The target is the Hin recombinational enhancer-binding protein from Moraxellaceae, a bacterial DNA-binding protein also known as Fis. The sequence shown may be only one domain of it.

Target sequence: MSITPANADPTAVTQTTAAPNPASAHHAFHADLPSLSEHVAIVVQQYLDTLGDEPASDLYALMLSQLEQPLLQVLLAHTRGNQSQVAAMLGINRGTLRKKLKMYGLLK

The site lies mostly on helices near the end of the chain. R98, K99 and K102 give it a strong positive charge, while M103 and Y104 add a greasier patch, with G105 in the loop beyond. Q69, on another helix, borders this surface.

The binder is a nanobody, a single antibody domain that usually grips its target through three loops, CDR1, CDR2 and CDR3. Both chains are numbered sequentially, so binder numbers do not follow an antibody scheme.

Starting binder sequence: EVQLQASGGGLVQAGGSLRLSCAASRSISSFDVMGWYRQAPGKQRELVASILSTGTTYYPDSVKGRFAISRDNAENTVYLQMNSLKPEDTAVYYCNTMDYYDRDFWGQGTQVTVSS

Computed backbone of the complex, before any changes:
């Protein structure tokens, strides 16, 4: 299962030619991209390298926010702000969703 | 209902520090999410820090590493420590909370001015 376009800019739309050739599209939505799990490993390793000998703190919350914030932003845009639909897509209750939205400043 | 009062603003030179306080009129252990927002003239209000009842915090990239939010349940107060202040941090700062019933409460703001 593959997810992400090549651009990291949240406003950018990256278009690749949709090919009938399955060799160019499997494991990620674009065959040339690492999977989500591979990207997480790369980012975590880069973070640890930046720390050097410094102890990491709050790494779980940091990594979780890096995942949740863009996920929620994309789904809010996709549903035109329909929170009930976002909650259903994520498999969480609406109260849990609203707490996360408030935490990231995405709840008005 | 809760009343929130933000304080601790002032004038500071770039590179300086300030600590903001948000005193609540009742126990802050009743609130699911508390946060600090700021608004510069002519700009939209933006989140600068949030803290959950569990202690988990979040910061946008613009302030990460410079600002720290904390809470003191015994004093019913949420703090924002602001370090390495920049002129672009100049704004009115507001504290905000959402309770377990999704009710939103805003405090009055406190002015922070960072001179170059």
């Amino acid at each position: 299962m593959s997810i992400t376009p090549a651009n990291a800019d949240p406003t950018a739309v990256t278009q690749t030619t949709a090919a009938p050739n399955p060799a160019s599209a499997h494991h990620a939505f674009h065959a040339d991209l690492p999977s989500l799990s591979e990207h997480v490993a790369i980012v975590v390793q880069q973070y640890l390298d930046t720390l050097g000998d410094e102890p990491a703190s709050d790494l779980y919350a940091l990594m979780l926010s890096q995942l949740e914030q863009p996920l929620l932003q994309v789904l809010l845009a996709h549903t035109r702000g329909n929170q009930s639909q976002v909650a259903a897509m994520l498999g969480i209750n609406r109260g849990t969703l609203r707490k996360k939205l408030k935490m990231y400043g995405l709840l008005k | 209902e809760v009343q929130l009062q933000a304080s601790g603003g002032g004038l500071v030179q770039a590179g300086g520090s300030l600590r903001l306080s948000c005193a609540a009129s009742r126990s802050i252990s009743s609130f699911d999410v508390m946060g600090w927002y700021r608004q510069a003239p002519g700009k939209q209000r933006e989140l600068v820090a949030s803290i959950l009842s569990t202690g988990t915090t979040y910061y946008p990239d613009s302030v990460k590493g410079r600002f720290a939010i904390s809470r003191d349940n015994a004093e019913n107060t949420v703090y924002l420590q602001m370090n390495s202040l920049k002129p672009e941090d100049t704004a009115v700062y507001y504290c905000n909370t959402m309770d377990y019933y999704d009710r939103d409460f805003w405090g009055q703001g406190t002015q922070v001015t960072v001179s170059s």

In the starting model, CDR1 places the binder's D32 against K99 and V33 against K102. Framework residue L47 touches Y104 and G105. CDR2 contributes S50, L52 and Y58, centred on M103, and CDR3 brings N96, M98, D102 and D104 to the basic residues.

All structures and binding effects here are computed, not measured. Each variant is compared with the reference, the best design so far, and replaces it only if it is predicted to do better.

## Trial 1: S50V

S50 sits in CDR2. What happens when its small hydroxyl side chain gives way to the greasy, branched one of V?

Result: the S50V substitution is predicted to destabilize the complex. In the reference, the S50 side chain hydrogen-bonds to the backbone of the target's M103 and rests against that residue. The variant has no reliable model of its contacts, but V cannot make a side-chain hydrogen bond, which probably contributes.

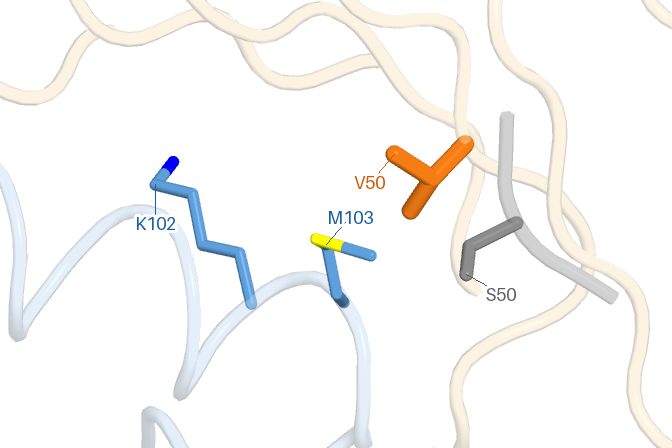
S50V beside the target's K102 and M103, with the old side chain in gray, the new one in orange and target residues in blue. The close-ups each come from a single predicted structure, whose polar contacts are dashed; the description keeps to bonds found in a majority of the models.

## Trial 2: S50M

Could a longer, flexible, greasy side chain at the same CDR2 position find more of the target to touch?

Result: the complex is predicted to be destabilized by S50M. The reference again loses its modelled hydrogen bond from S50 to the M103 backbone, and no trustworthy set of contacts replaces it. M is both larger than S and unable to make that bond, so either property may be to blame.

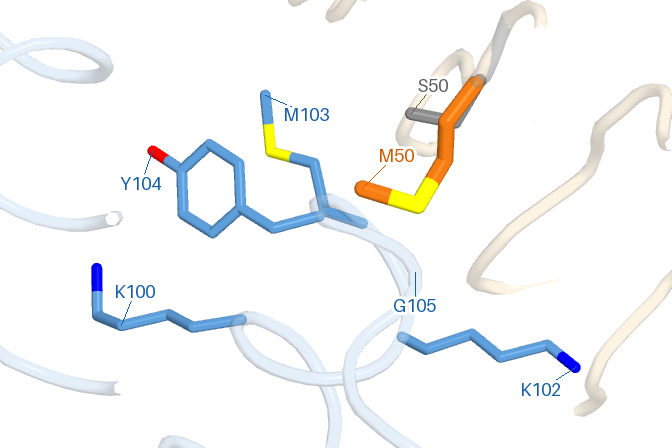
S50M laid onto the earlier design's pose, near K100, K102, M103, Y104 and G105 of the target.

## Trial 3: S50K

K is long and can hydrogen-bond, but it carries a positive charge. How does it fare at position 50?

Result: S50K is predicted to destabilize the complex. S50 holds the M103 backbone in the reference, whereas the contacts of K50 cannot be modelled with confidence. A likely problem is charge: this side chain brings another positive group towards a surface already rich in lysine.

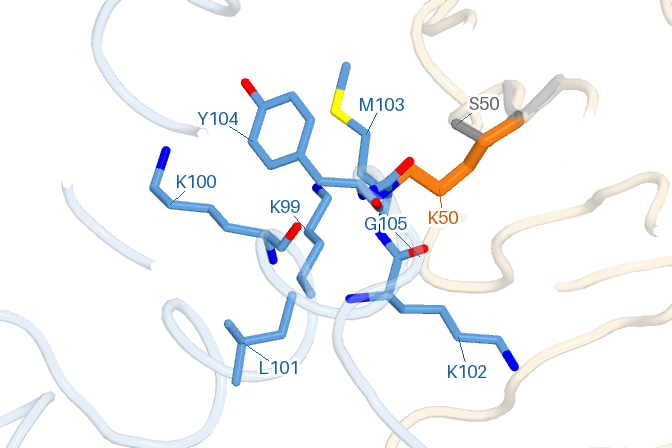
S50K laid onto the earlier design's pose, near the target stretch from K99 to G105.

## Trial 4: Y58T

Y58 lies towards the end of CDR2. Can the much smaller T, which keeps a hydroxyl group, stand in for it?

Result: predicted stability falls, so Y58T destabilizes the complex in the model. Y58 hydrogen-bonds to the target's Q69 and also lies against M103 and Y104. No dependable contacts are available for T58, but losing a broad aromatic ring plausibly costs contact area that a small side chain cannot recover.

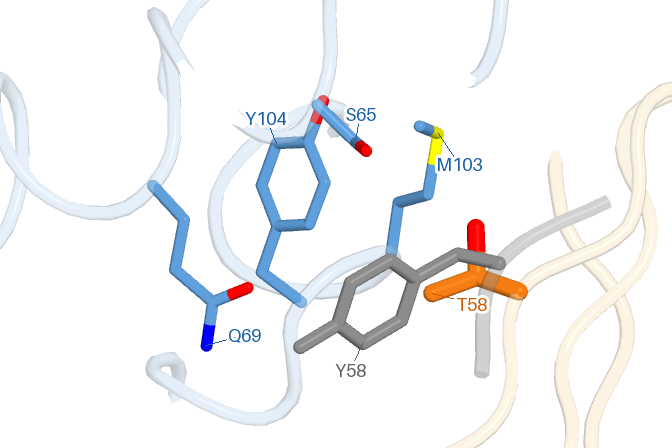
Y58T with the target's S65, Q69, M103 and Y104.

## Trial 5: Y58N

If T is one small polar replacement for Y58, does N, with its amide group, offer a better one?

Result: this variant, too, is predicted to destabilize the complex. The reference residue combines a hydrogen bond to Q69 with contact across M103 and Y104, and the model gives no clear picture of what N58 does instead. N is polar but has no aromatic ring, so the likely loss is again one of surface.

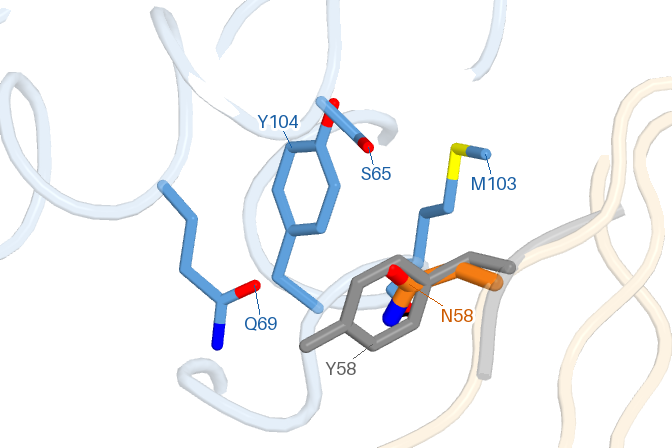
Y58N with the target's S65, Q69, M103 and Y104.

## Trial 6: L52Q

L52 is a greasy CDR2 residue. What does exchanging it for Q, similar in size but polar, do?

Result: L52Q is predicted neither to stabilize nor to destabilize the complex noticeably. L52 touches K99 and M103; Q52 keeps both neighbours and adds a hydrogen bond to K99. The new bond may simply offset the loss of a greasy surface. The reference keeps L52.

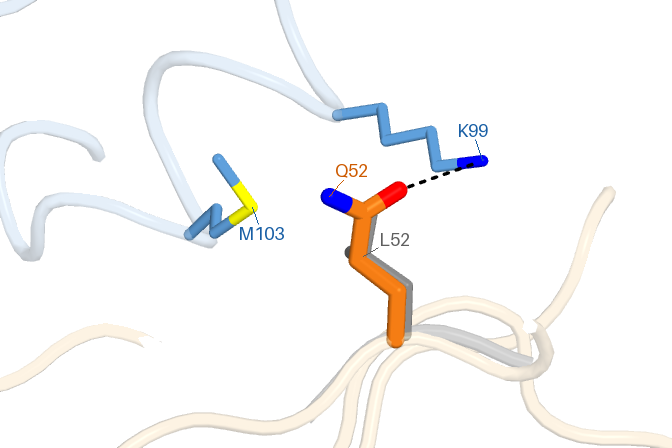
L52Q with the target's K99 and M103.

## Trial 7: S50D

Back at position 50, D is compact and negatively charged, and the target surface is positive. Does that pairing help?

Result: S50D is predicted to destabilize the complex. The reference's S50 bonds to the M103 backbone, while D50 has no confidently modelled contacts. Opposite charge alone evidently does not secure a gain here; placing a full charge where a small neutral group sat may carry its own cost.

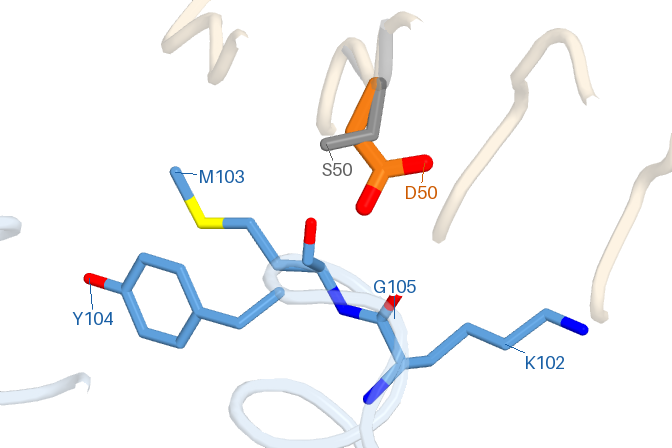
S50D laid onto the earlier design's pose, near K102, M103, Y104 and G105 of the target.

## Trial 8: D102Y

D102 is an acidic residue in CDR3. Can a large aromatic side chain take its place?

Result: the predicted stability of the complex is about unchanged. D102 forms a salt bridge with the target's R98, and Y102 gives that up to lie against G95 instead. The new contact may compensate for the lost charge pairing, though the contacts alone cannot prove the balance. D102 stays in the reference.

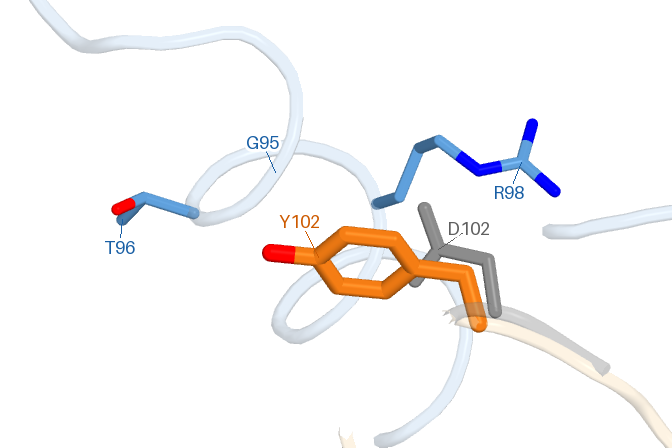
D102Y with the target's G95, T96 and R98.

## Trial 9: M98R

M98, also in CDR3, is long and uncharged. What if it becomes R, which is long and positive?

Result: M98R is predicted to destabilize the complex. M98 lies against K99 and K102 in the reference, and the contacts of R98 on the binder are not reliably modelled. Like charges repel, so a positive side chain facing two lysines is a plausible liability.

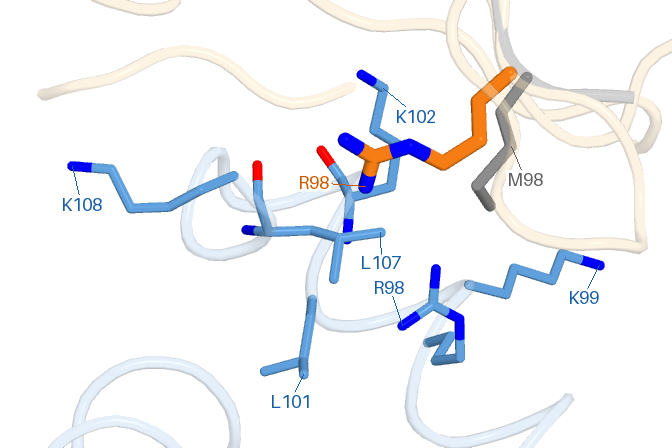
M98R laid onto the earlier design's pose, near R98, K99, L101, K102, L107 and K108 of the target.

## Trial 10: T57A

T57 is a CDR2 neighbour of Y58. Does trimming it to A matter?

Result: T57A is predicted to have almost no effect on the stability of the complex. Both T57 and A57 make only marginal contact with M103. With so little interaction at stake, the small change in size and polarity has little to act on.

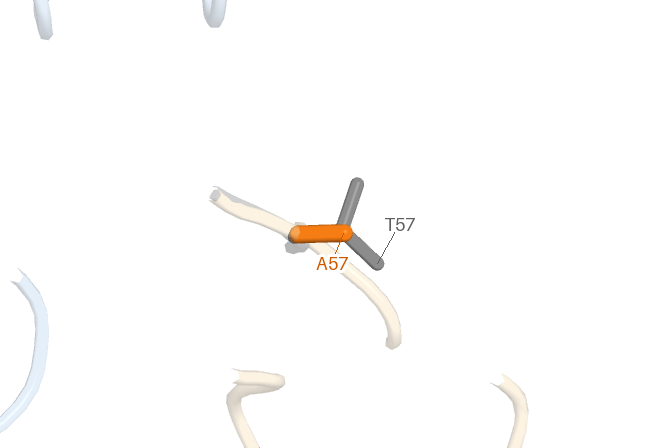
T57A in close-up, where no target residue is near enough to be drawn.

## Trial 11: L52F

Q proved an even exchange for L52. Would F, which is greasy like L but larger and aromatic, do more?

Result: L52F is predicted to destabilize the complex. The reference's L52 fits against K99 and M103, but no secure contacts emerge for F52. The bulkier ring may be harder to accommodate, whereas Q is closer to L in size.

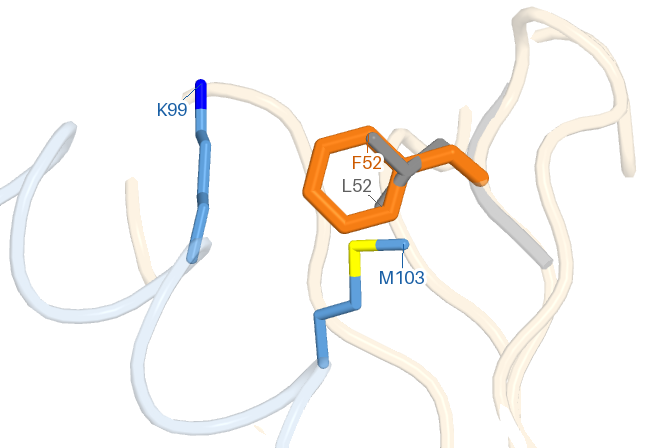
L52F with the target's K99 and M103.

## Trial 12: T56W

T56 sits at the edge of the CDR2 contact region. Can the largest natural side chain, W, turn an edge position into a grip?

Result: the T56W variant is predicted to destabilize the complex. T56 has only faint contact with A61 and M103, and the model cannot place W56 against the target with confidence. The large increase in size may disturb neighbouring contacts, but that remains a guess.

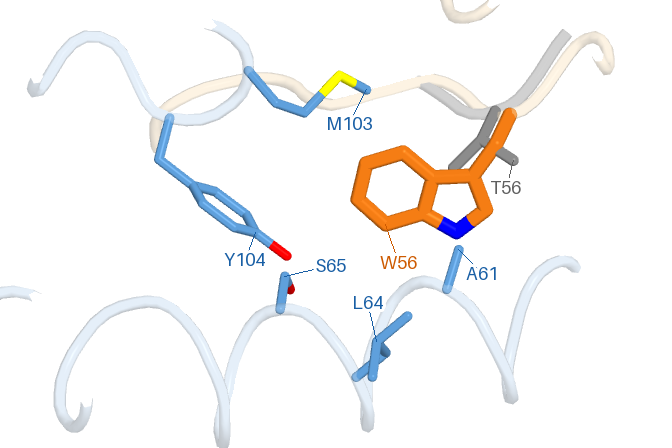
T56W with the target's A61, L64, S65, M103 and Y104.

## Trial 13: S53E

S53 is a CDR2 residue without a lasting contact to the target. What happens when it gains a negative charge as E?

Result: S53E is predicted to stabilize the complex, so it becomes part of the reference. Neither S53 nor E53 shows a stable contact in this comparison, so the contacts do not explain the gain. A general attraction between the acidic side chain and the basic target surface is one possibility.

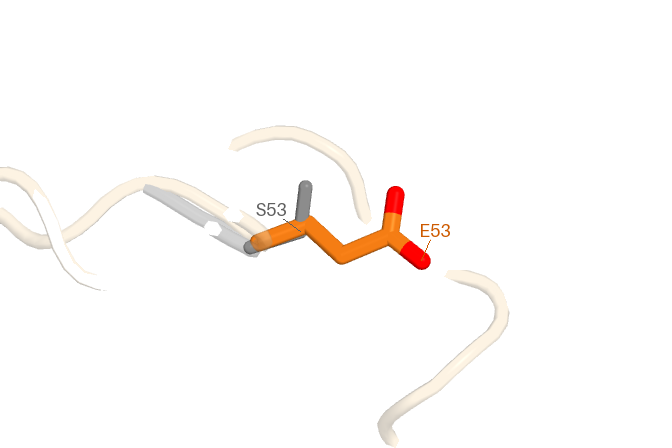
S53E in close-up, where no target residue is near enough to be drawn.

## Trial 14: D104E

With E53 in place, attention returns to CDR3. Does lengthening the acidic D104 to E change anything?

Result: this substitution is predicted to leave stability about the same. Both D104 and E104 form a salt bridge with K102, which fits the even outcome. The binder's D32 also gains a salt bridge with K99 in the variant, yet no clear overall benefit follows. D104 is retained.

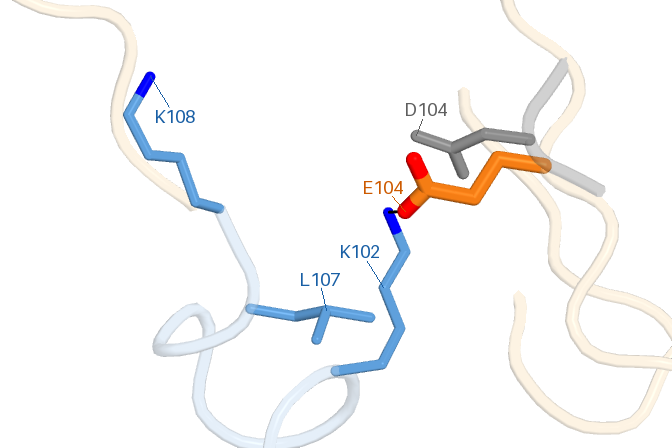
D104E with the target's K102, L107 and K108.

## Trial 15: Y58T

Y58T returns, this time in the reference that carries E53. Does the new background change the answer?

Result: Y58T is predicted to destabilize the complex strongly. Y58 still hydrogen-bonds to Q69 and covers M103 and Y104, and T58 still lacks a dependable contact model. The loss of aromatic surface remains the likely reason, though the contacts do not show why the penalty is larger than before.

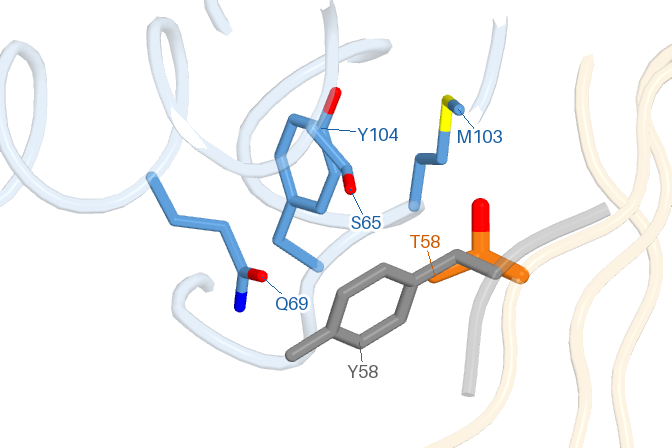
Y58T in the E53 background, with the target's S65, Q69, M103 and Y104.

## Trial 16: M98W

M98 now becomes W, trading a flexible chain for a broad aromatic one. How does the complex respond?

Result: M98W is predicted to stabilize the complex by a large margin, and it joins S53E in the reference. M98 touches K102, while W98 spreads across R98, K99, K102 and L107. Its larger aromatic surface probably drives the gain, which outweighs two lost contacts: Y58 with Q69, and close packing of D102 on R98.

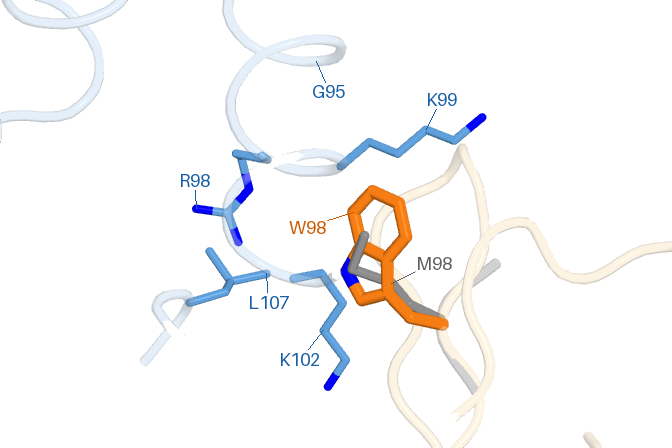
M98W with the target's G95, R98, K99, K102 and L107.

## Trial 17: D102I

Y was tolerated at position 102 in an earlier background. Is the greasy I tolerated beside W98?

Result: D102I is predicted to destabilize the complex. D102 has a salt bridge with R98, and I102 finds no lasting contact to replace it. An uncharged side chain cannot pair with R98; Y could not either, but it had G95 to touch.

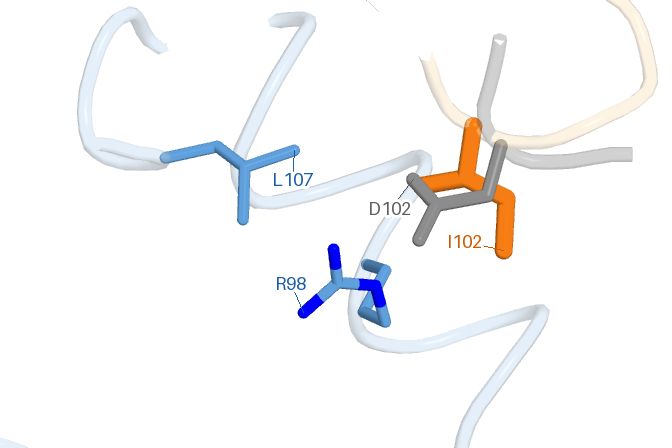
D102I with the target's R98 and L107.

## Trial 18: W98D

What if the W at position 98 is exchanged for D, giving up aromatic surface for a negative charge?

Result: a strong destabilization of the complex is predicted. W98 covers R98, K99, K102 and L107, whereas D98 keeps contact with K102 and forms a salt bridge with R98. D102 also moves closer to R98. These gains do not make up the difference, presumably because D is too small to replace the lost surface.

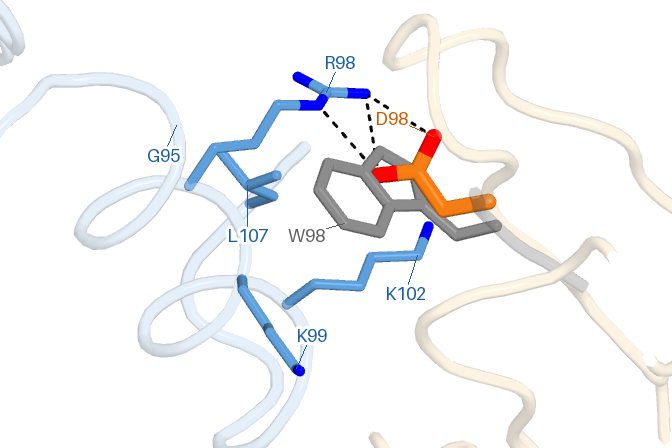
W98D with the target's G95, R98, K99, K102 and L107.

## Trial 19: N96R

N96 sits near the start of CDR3. Can the longer, positively charged R work there, on a target that is itself positive?

Result: N96R is predicted to stabilize the complex, and it enters the reference alongside S53E and M98W. N96 hydrogen-bonds to K102; the R96 side chain instead bonds to the backbone of L107 and K108. D102 gains a salt bridge with K102, while W98 keeps K102 but loses R98, K99 and L107. The longer reach of R may explain the new bonds, which appear to outweigh those losses.

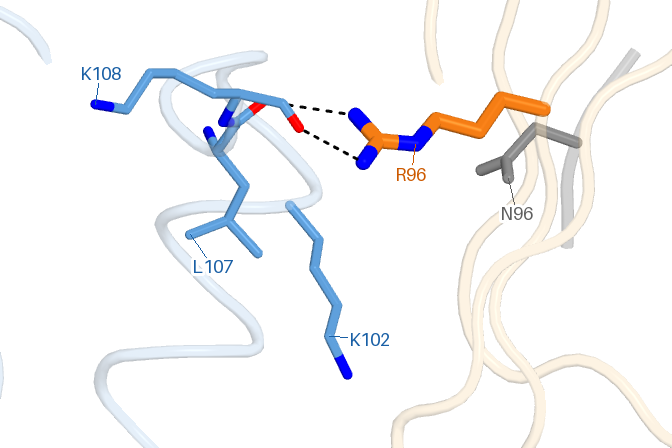
N96R with the target's K102, L107 and K108.

## The final design

The best design overall carries S53E, M98W and N96R, and is predicted to form a far more stable complex than the starting binder.

Final binder sequence: EVQLQASGGGLVQAGGSLRLSCAASRSISSFDVMGWYRQAPGKQRELVASILETGTTYYPDSVKGRFAISRDNAENTVYLQMNSLKPEDTAVYYCRTWDYYDRDFWGQGTQVTVSS

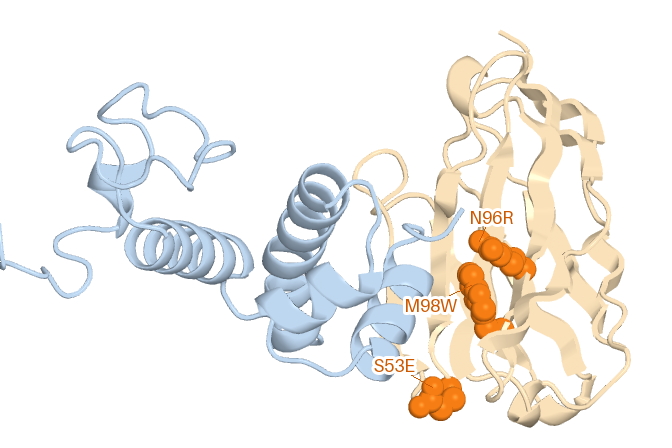
The whole final complex, with the target in pale blue, the binder in pale orange and the side chains that differ from the start as orange spheres.

## What this target wants from a binder

The predictions favor a binder that combines aromatic surface, well-placed negative charge and hydrogen bonds to the target's backbone.

Position 98 matters most among the gains. It favors a broad aromatic side chain: W does far better than M, while R and D both do worse. In the final model W98 rests on K102 alone, so its wider contacts are not all needed at once. Position 58 also favors an aromatic residue. Y58 lies against S65, M103 and Y104 in the final model, and the smaller T and N both fail to replace it.

Position 50 favors a small, neutral side chain that can hydrogen-bond to the M103 backbone. V, M, K and D are all predicted to be worse, so neither grease nor charge of either sign is a substitute. Position 52 suits a medium-sized side chain beside K99 and M103: L and Q are equivalent, but F is worse.

Negative charge helps in particular places. E53 forms a salt bridge with K99 in the final model, although that contact was absent when the substitution first improved the prediction. D102 pairs with R98 and K102. I is worse there, but Y was about equal in an earlier background, so the need for acid is not absolute. At position 104, D and E perform alike.

Positive charge deserves caution, not a ban. K50 and R98 are unfavorable, yet R96 helps by reaching the backbone of L107 and K108. At the edge, A is harmless at position 57, while a bulky W at position 56 is predicted to hurt. The contacts of V33 with K102, and of L47 with Y104 and G105, persist in the final model, but neither residue was varied, so their importance remains untested.

The predictions therefore favor keeping S50, Y58 and W98, retaining acids near the basic residues, and avoiding extra bulk where the reference makes little contact.